Q: The target is a DUF1488 domain-containing protein: MEIIELEPSVSADGRAVIFQLSTRGRDLECAVTREALEQHFWLQRDAGEERVLKTFADGRKRITAVAERKMLARPGEKVLLTIADFAARG

The starting minibinder is: NPFANLTPEQRRALREFFRKSRQFFRVFLAMVRAEGQAQPSREDLREFRANFRDGLEDFLARQ

In silico complex, binder last:
Amino acid sequence: MEIIELEPSVSADGRAVIFQLSTRGRDLECAVTREALEQHFWLQRDAGEERVLKTFADGRKRITAVAERKMLARPGEKVLLTIADFAARG
Amino acid sequence: NPFANLTPEQRRALREFFRKSRQFFRVFLAMVRAEGQAQPSREDLREFRANFRDGLEDFLARQ
């Protein structure tokens, strides 16, 4: 079993967390915006990179579930998760 | 002890943090339902509480 997975990282512009989605035997590069983490996962607006990655890790189960759903709707495309992707129906 | 010496502004911010946390819980439940679960598992709840605790600790560290 591969124990080395690409670790999540903050994008070069600081506006997203880049992570890998492994499903159906494929690895797809995904991202979740900082704003989505702020709005749905308790990230403080001026939080540093270490805190951003910890917030991502604490929410990884839900983030991954949302990413899988979006990936199935758009096979083969990179997946970018925004605030709207975590909104519950009103 | 940050709770013992909160300014009025900090107290307002803390109330908003808890109000937002209740909203996050409602969203969490909606996502669990969207995944086909009638209710969250014990592990789902444990993960939610850990995320909330980390968020609260980060919020308090910034005060």

A: Every structure and binding effect discussed here is predicted, not measured.

Q: How does Asp58→Pro, in the binder's second helix, alter the interaction?

A: The starting binder has no reliable modelled placement, so Asp58's partners are unknown. The predicted interaction is diminished, and the placement stays uncertain. Proline may disrupt the helix.

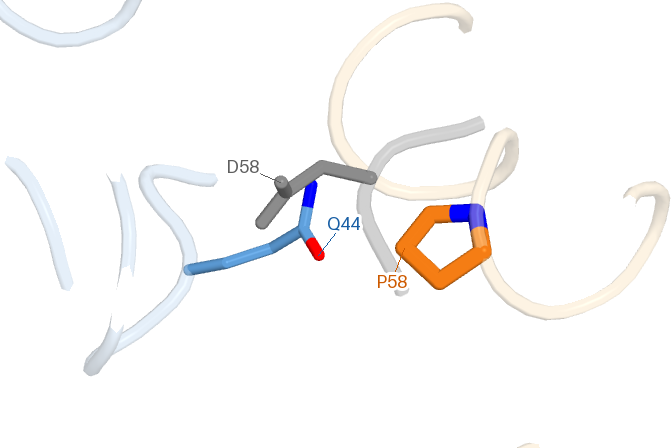
Asp58→Pro near target Gln44, with the old binder overlaid on the new pose, the old side chain gray, the new orange and target residues blue. These views use one predicted model apiece and draw its polar contacts as dashes; the text goes by what most predictions agree on, which may be fewer bonds.

Q: Judge Phe17→Met, in the first helix: does binding drop?

A: Phe17 likewise has no assignable partners. Yes, predicted binding drops. This design doesn't settle on the target either, so contacts cannot explain why.

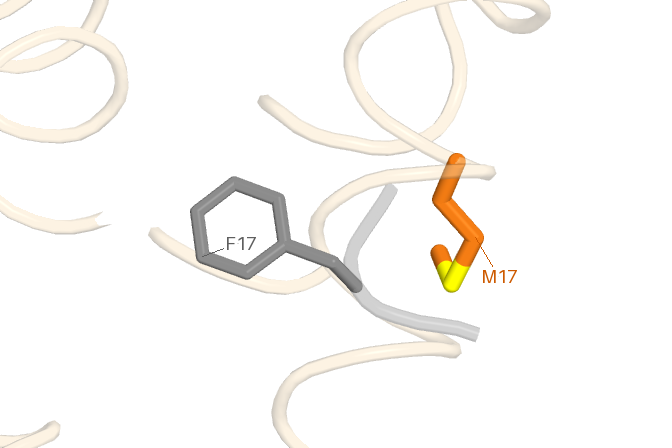
Phe17→Met, with the old binder overlaid on the new pose and no target residue near enough to draw.

Q: Is Phe24→Lys/Glu47→Asp, one edit in each helix, tolerated without loss of affinity?

A: Neither old residue has dependable contacts. Yes, and predicted affinity even improves greatly, making this the parent sequence. Lys24 hydrogen-bonds to the backbone of target Gln39 and rests against His40 and Trp42, while Asp47 only grazes target Asp58 and Lys61. Lysine's long stem and polar tip may anchor the binder, but neither edit is tried alone.

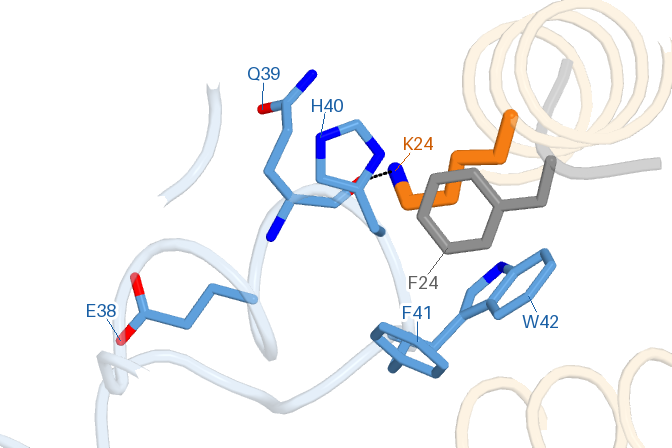
Phe24→Lys beside target Gln39, His40 and Trp42.

Q: Would you expect Glu57→Arg/Asp58→Glu, in the second helix, to help engagement?

A: Glu57 has no consistent partner, while binder Asp58 touches target Gln44 and forms a salt bridge with Arg51. No, the pair should hinder engagement severely, leaving no clear placement. A longer acid might misalign the bridge, or the added arginine might repel target Arg51.

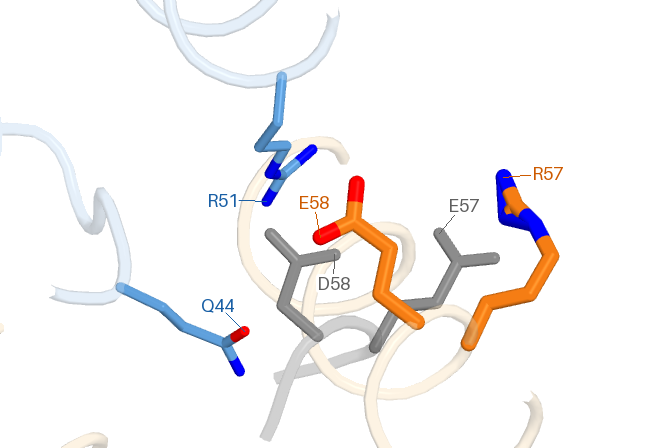
Glu57→Arg/Asp58→Glu with target Gln44 and Arg51.

Q: What does Asn51→Tyr/Asp58→Tyr, also in that helix, do to the interaction?

A: Asn51 nestles against target Phe41, Trp42 and Asp58 and hydrogen-bonds to Thr55's backbone; binder Asp58 pairs with target Arg51. The computed interaction is greatly diminished, and docking becomes uncertain. The bulky rings probably cannot reproduce those polar contacts.

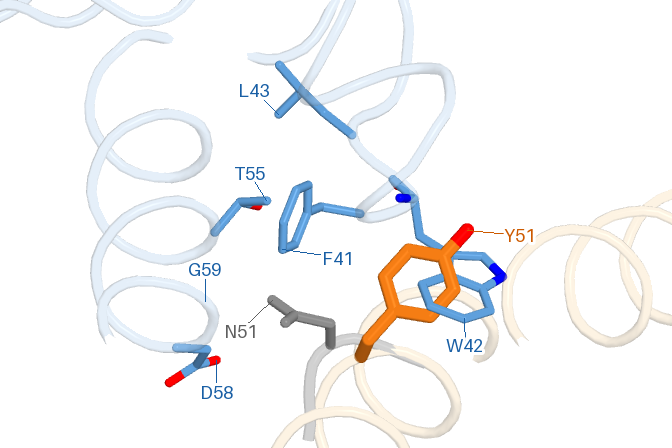
Asn51→Tyr overlaid on the earlier pose, among target Phe41, Trp42, Thr55 and Asp58.

Q: Does binding drop with the second-helix pair Phe52→Asp/Arg62→Leu?

A: Phe52 leans on target Trp42; binder Arg62 touches target Gln44 and bridges to Asp46. Yes, predicted binding drops sharply, with no settled arrangement. Losing the aromatic contact, the charge pair or both could be responsible.

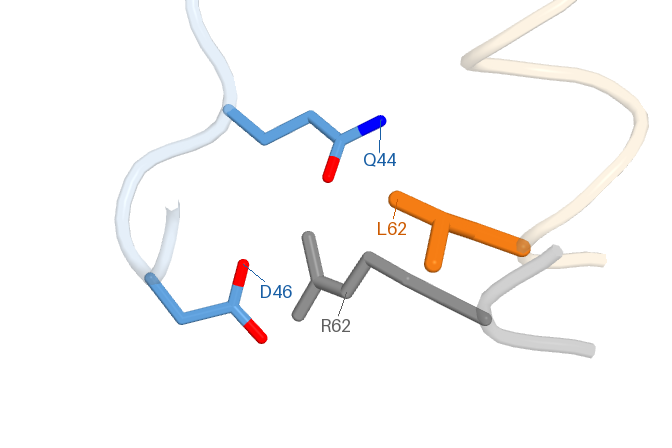
Arg62→Leu with target Gln44 and Asp46.

Q: Is affinity preserved with Phe52→Tyr/Gly55→Tyr, a helical turn apart?

A: Phe52 contacts target Trp42, and Gly55 brushes Trp42 and Gln44. No, much of the predicted affinity is lost, along with a definite placement. The added bulk may crowd the tryptophan.

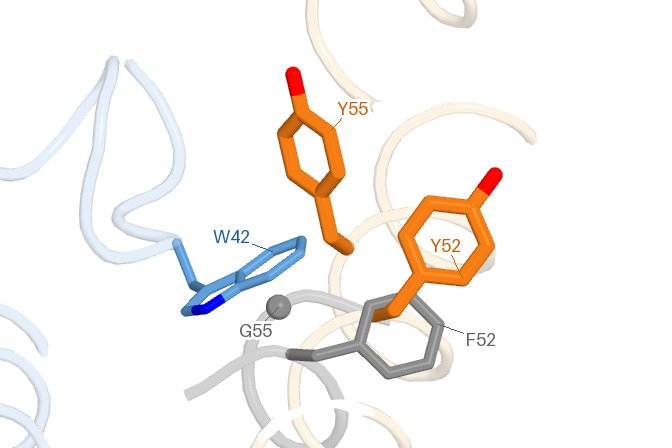
Phe52→Tyr/Gly55→Tyr beside target Trp42.

Q: Should Gly55→Ile alone help the binder engage?

A: Glycine only skims target Trp42 and Gln44. No, the edit should hinder engagement greatly, and no convincing complex emerges. The helix probably approaches too closely here for a large side chain, which also fits the tyrosine design.

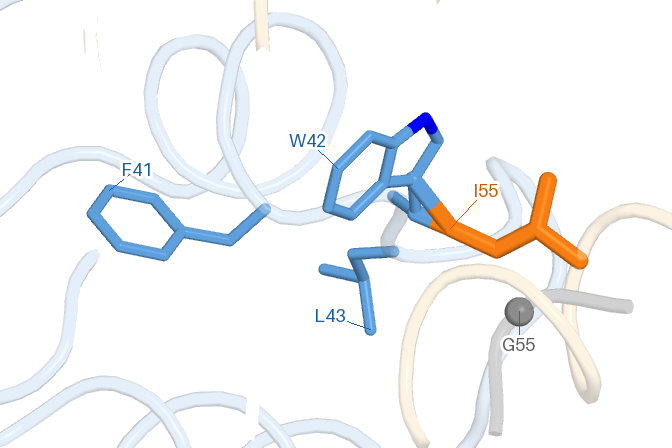
Gly55→Ile near target Phe41, Trp42 and Leu43.

Q: How does Asp44→Ser, early in the second helix, affect the interaction?

A: Asp44 forms a salt bridge with target Lys61. The modelled interaction is much diminished, and the binder's position becomes unclear. Neutral serine cannot keep that charge pair, which likely matters.

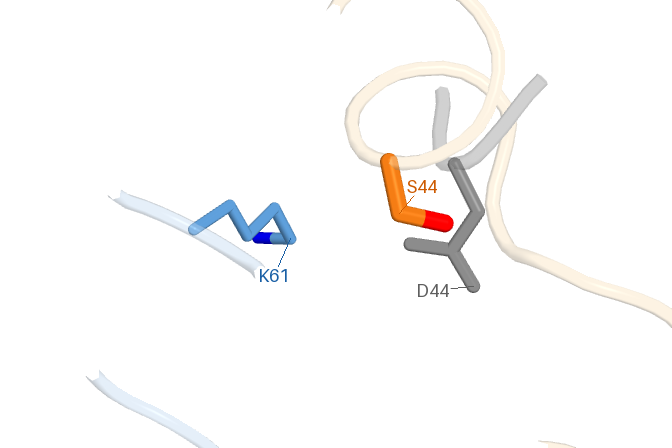
Asp44→Ser with target Lys61.

Q: Judge Phe52→Ser: does binding fall?

A: The old ring lies against target Trp42. Yes, predicted binding falls steeply, without a dependable fit. Small, polar serine presumably cannot replace the ring's broad nonpolar surface.

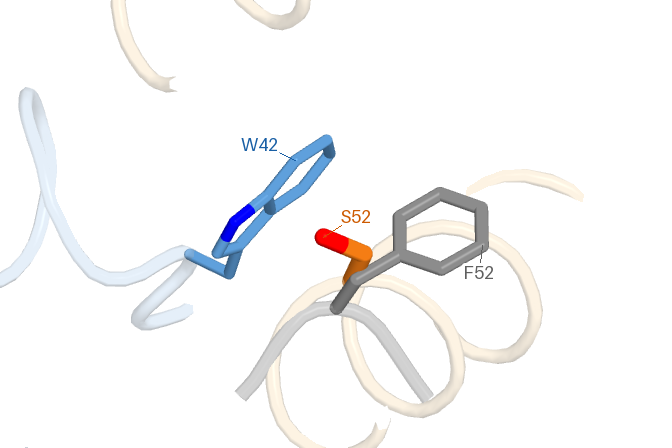
Phe52→Ser beside target Trp42.

Q: Is Glu35→Met/Phe52→Leu tolerated?

A: Glu35, in the first helix, forms a salt bridge with target Arg69, while Phe52 meets Trp42. No, computed affinity is greatly reduced and the placement is unresolved. Methionine lacks the charge and leucine the flat ring; either could account for it.

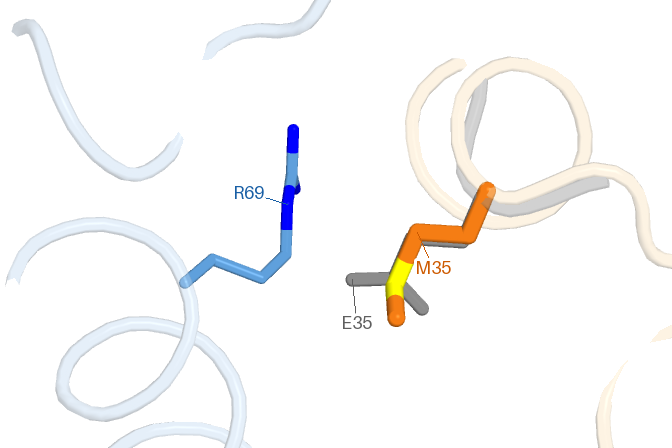
Glu35→Met overlaid on the earlier pose, near target Arg69.

Q: Would you expect Glu35→Arg to help?

A: This replaces the acid paired with target Arg69. No, it should hinder engagement severely, with no trustworthy contacts remaining. Two facing arginines probably repel each other.

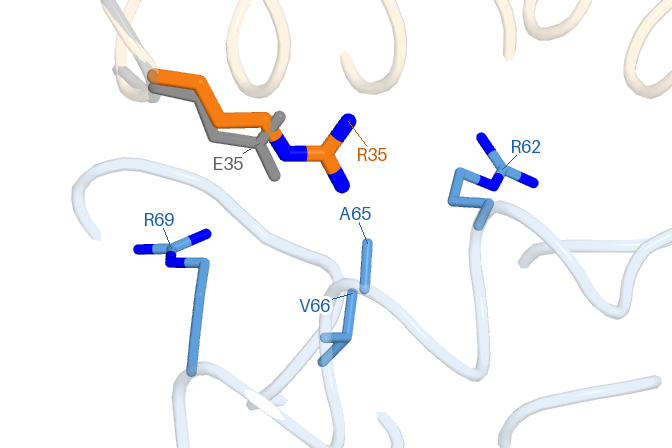
Glu35→Arg overlaid on the earlier pose, with target Arg62, Ala65, Val66 and Arg69.

Q: How does Lys24→Arg/Asp44→Glu alter the interaction?

A: Lys24 meets target Gln39, His40 and Trp42, and Asp44 pairs with target Lys61. The predicted interaction is greatly diminished, and docking is uncertain. Both charges are preserved, suggesting that length or shape matters at one or both positions.

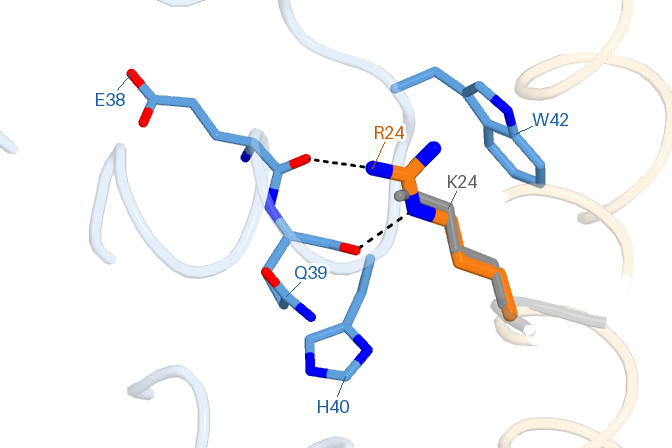
Lys24→Arg with target Glu38, Gln39, His40 and Trp42.

Q: Does binding drop with Glu35→Asp?

A: Glu35's partner is again target Arg69. No, predicted binding climbs, and this becomes the parent sequence. Asp35 keeps the salt bridge, so the contacts alone don't explain the gain. The shorter acid may give up less freedom of movement on pairing.

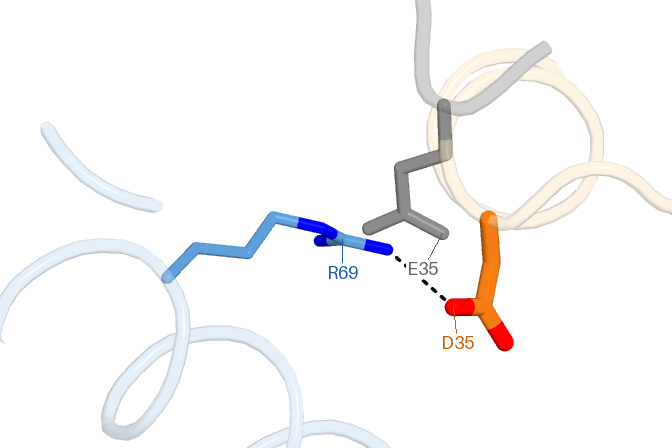
Glu35→Asp with target Arg69.

Q: Is Phe52→Arg tolerated without loss of affinity?

A: Phe52 still rests against target Trp42. No, the predicted loss is large, and the binder finds no clear seat. As with the other replacements here, the site seems to prefer a plain, nonpolar aromatic ring.

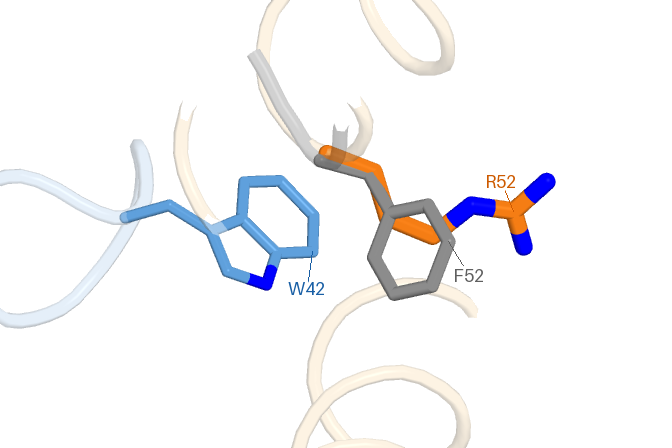
Phe52→Arg beside target Trp42.

Q: Would you expect Met31→Asp, in the first helix, to help engagement?

A: Met31 makes only glancing contact with target Arg62, Val66, Arg69, Asp85, Phe86 and Ala87. Yes, the edit should help greatly, and it joins the parent sequence. Asp31 forms salt bridges with target Arg62 and Arg69, touches Phe86 and hydrogen-bonds to Ala87's backbone. Binder Val27 now meets target Phe86 and binder Ala34 meets Arg69, although binder Asp54 loses its bridge to target Arg51. A compact acid likely suits this basic patch better than a loosely fitting methionine.

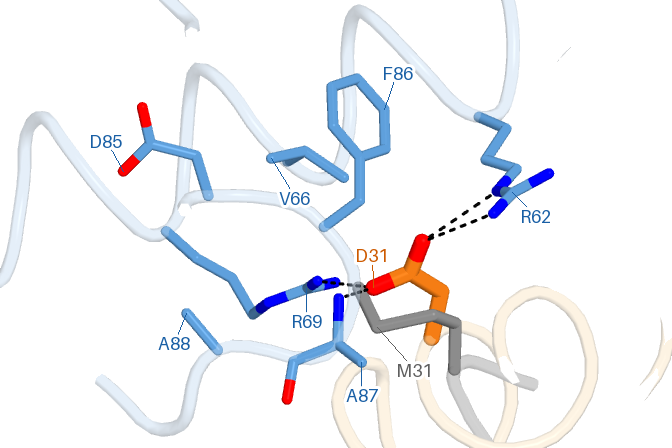
Met31→Asp among target Arg62, Val66, Arg69, Phe86 and Ala87.

Q: Which design comes out best overall?

A: It carries Phe24→Lys/Met31→Asp/Glu35→Asp/Glu47→Asp, with a confidently modelled interface and far better predicted binding than the start. Its sequence is: NPFANLTPEQRRALREFFRKSRQKFRVFLADVRADGQAQPSREDLRDFRANFRDGLEDFLARQ

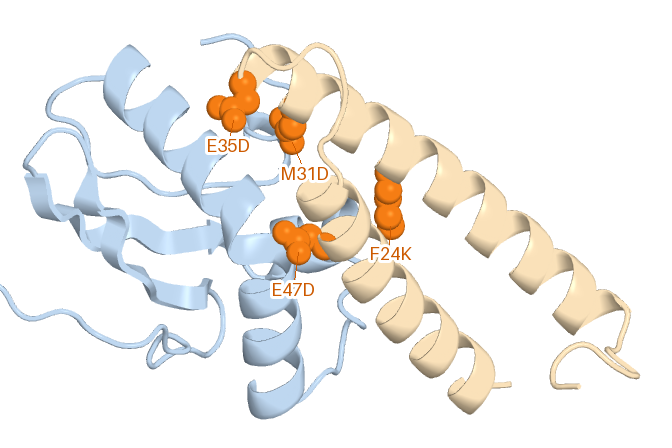
The whole final complex, with the target pale blue, the binder pale orange and side chains that differ from the start as orange spheres.

Q: What does this target want from a binder?

A: The predictions favor short acids facing the target's basic residues: binder Asp31 toward Arg62 and Arg69, Asp35 toward Arg69, and Asp44 toward Lys61. Binder Asp58 and Arg62 add salt bridges to target Arg51 and Asp46, respectively, though no design isolates the value of those bridges.

They also favor a close fit around target Trp42, supplied by binder Phe17, Phe48 and Phe52, with a hydrogen bond from Ser21. Binder Lys24 and Asn51 touch the same tryptophan while hydrogen-bonding to the target's backbone, and Gly55 appears to leave it room.

They disfavor replacing the binder's Phe52, adding bulk at position 55, reversing the charge at 35, removing it at 44, or putting proline into the helix at 58. Even edits that preserve charge can move predicted binding either way, so side-chain length and shape deserve attention too.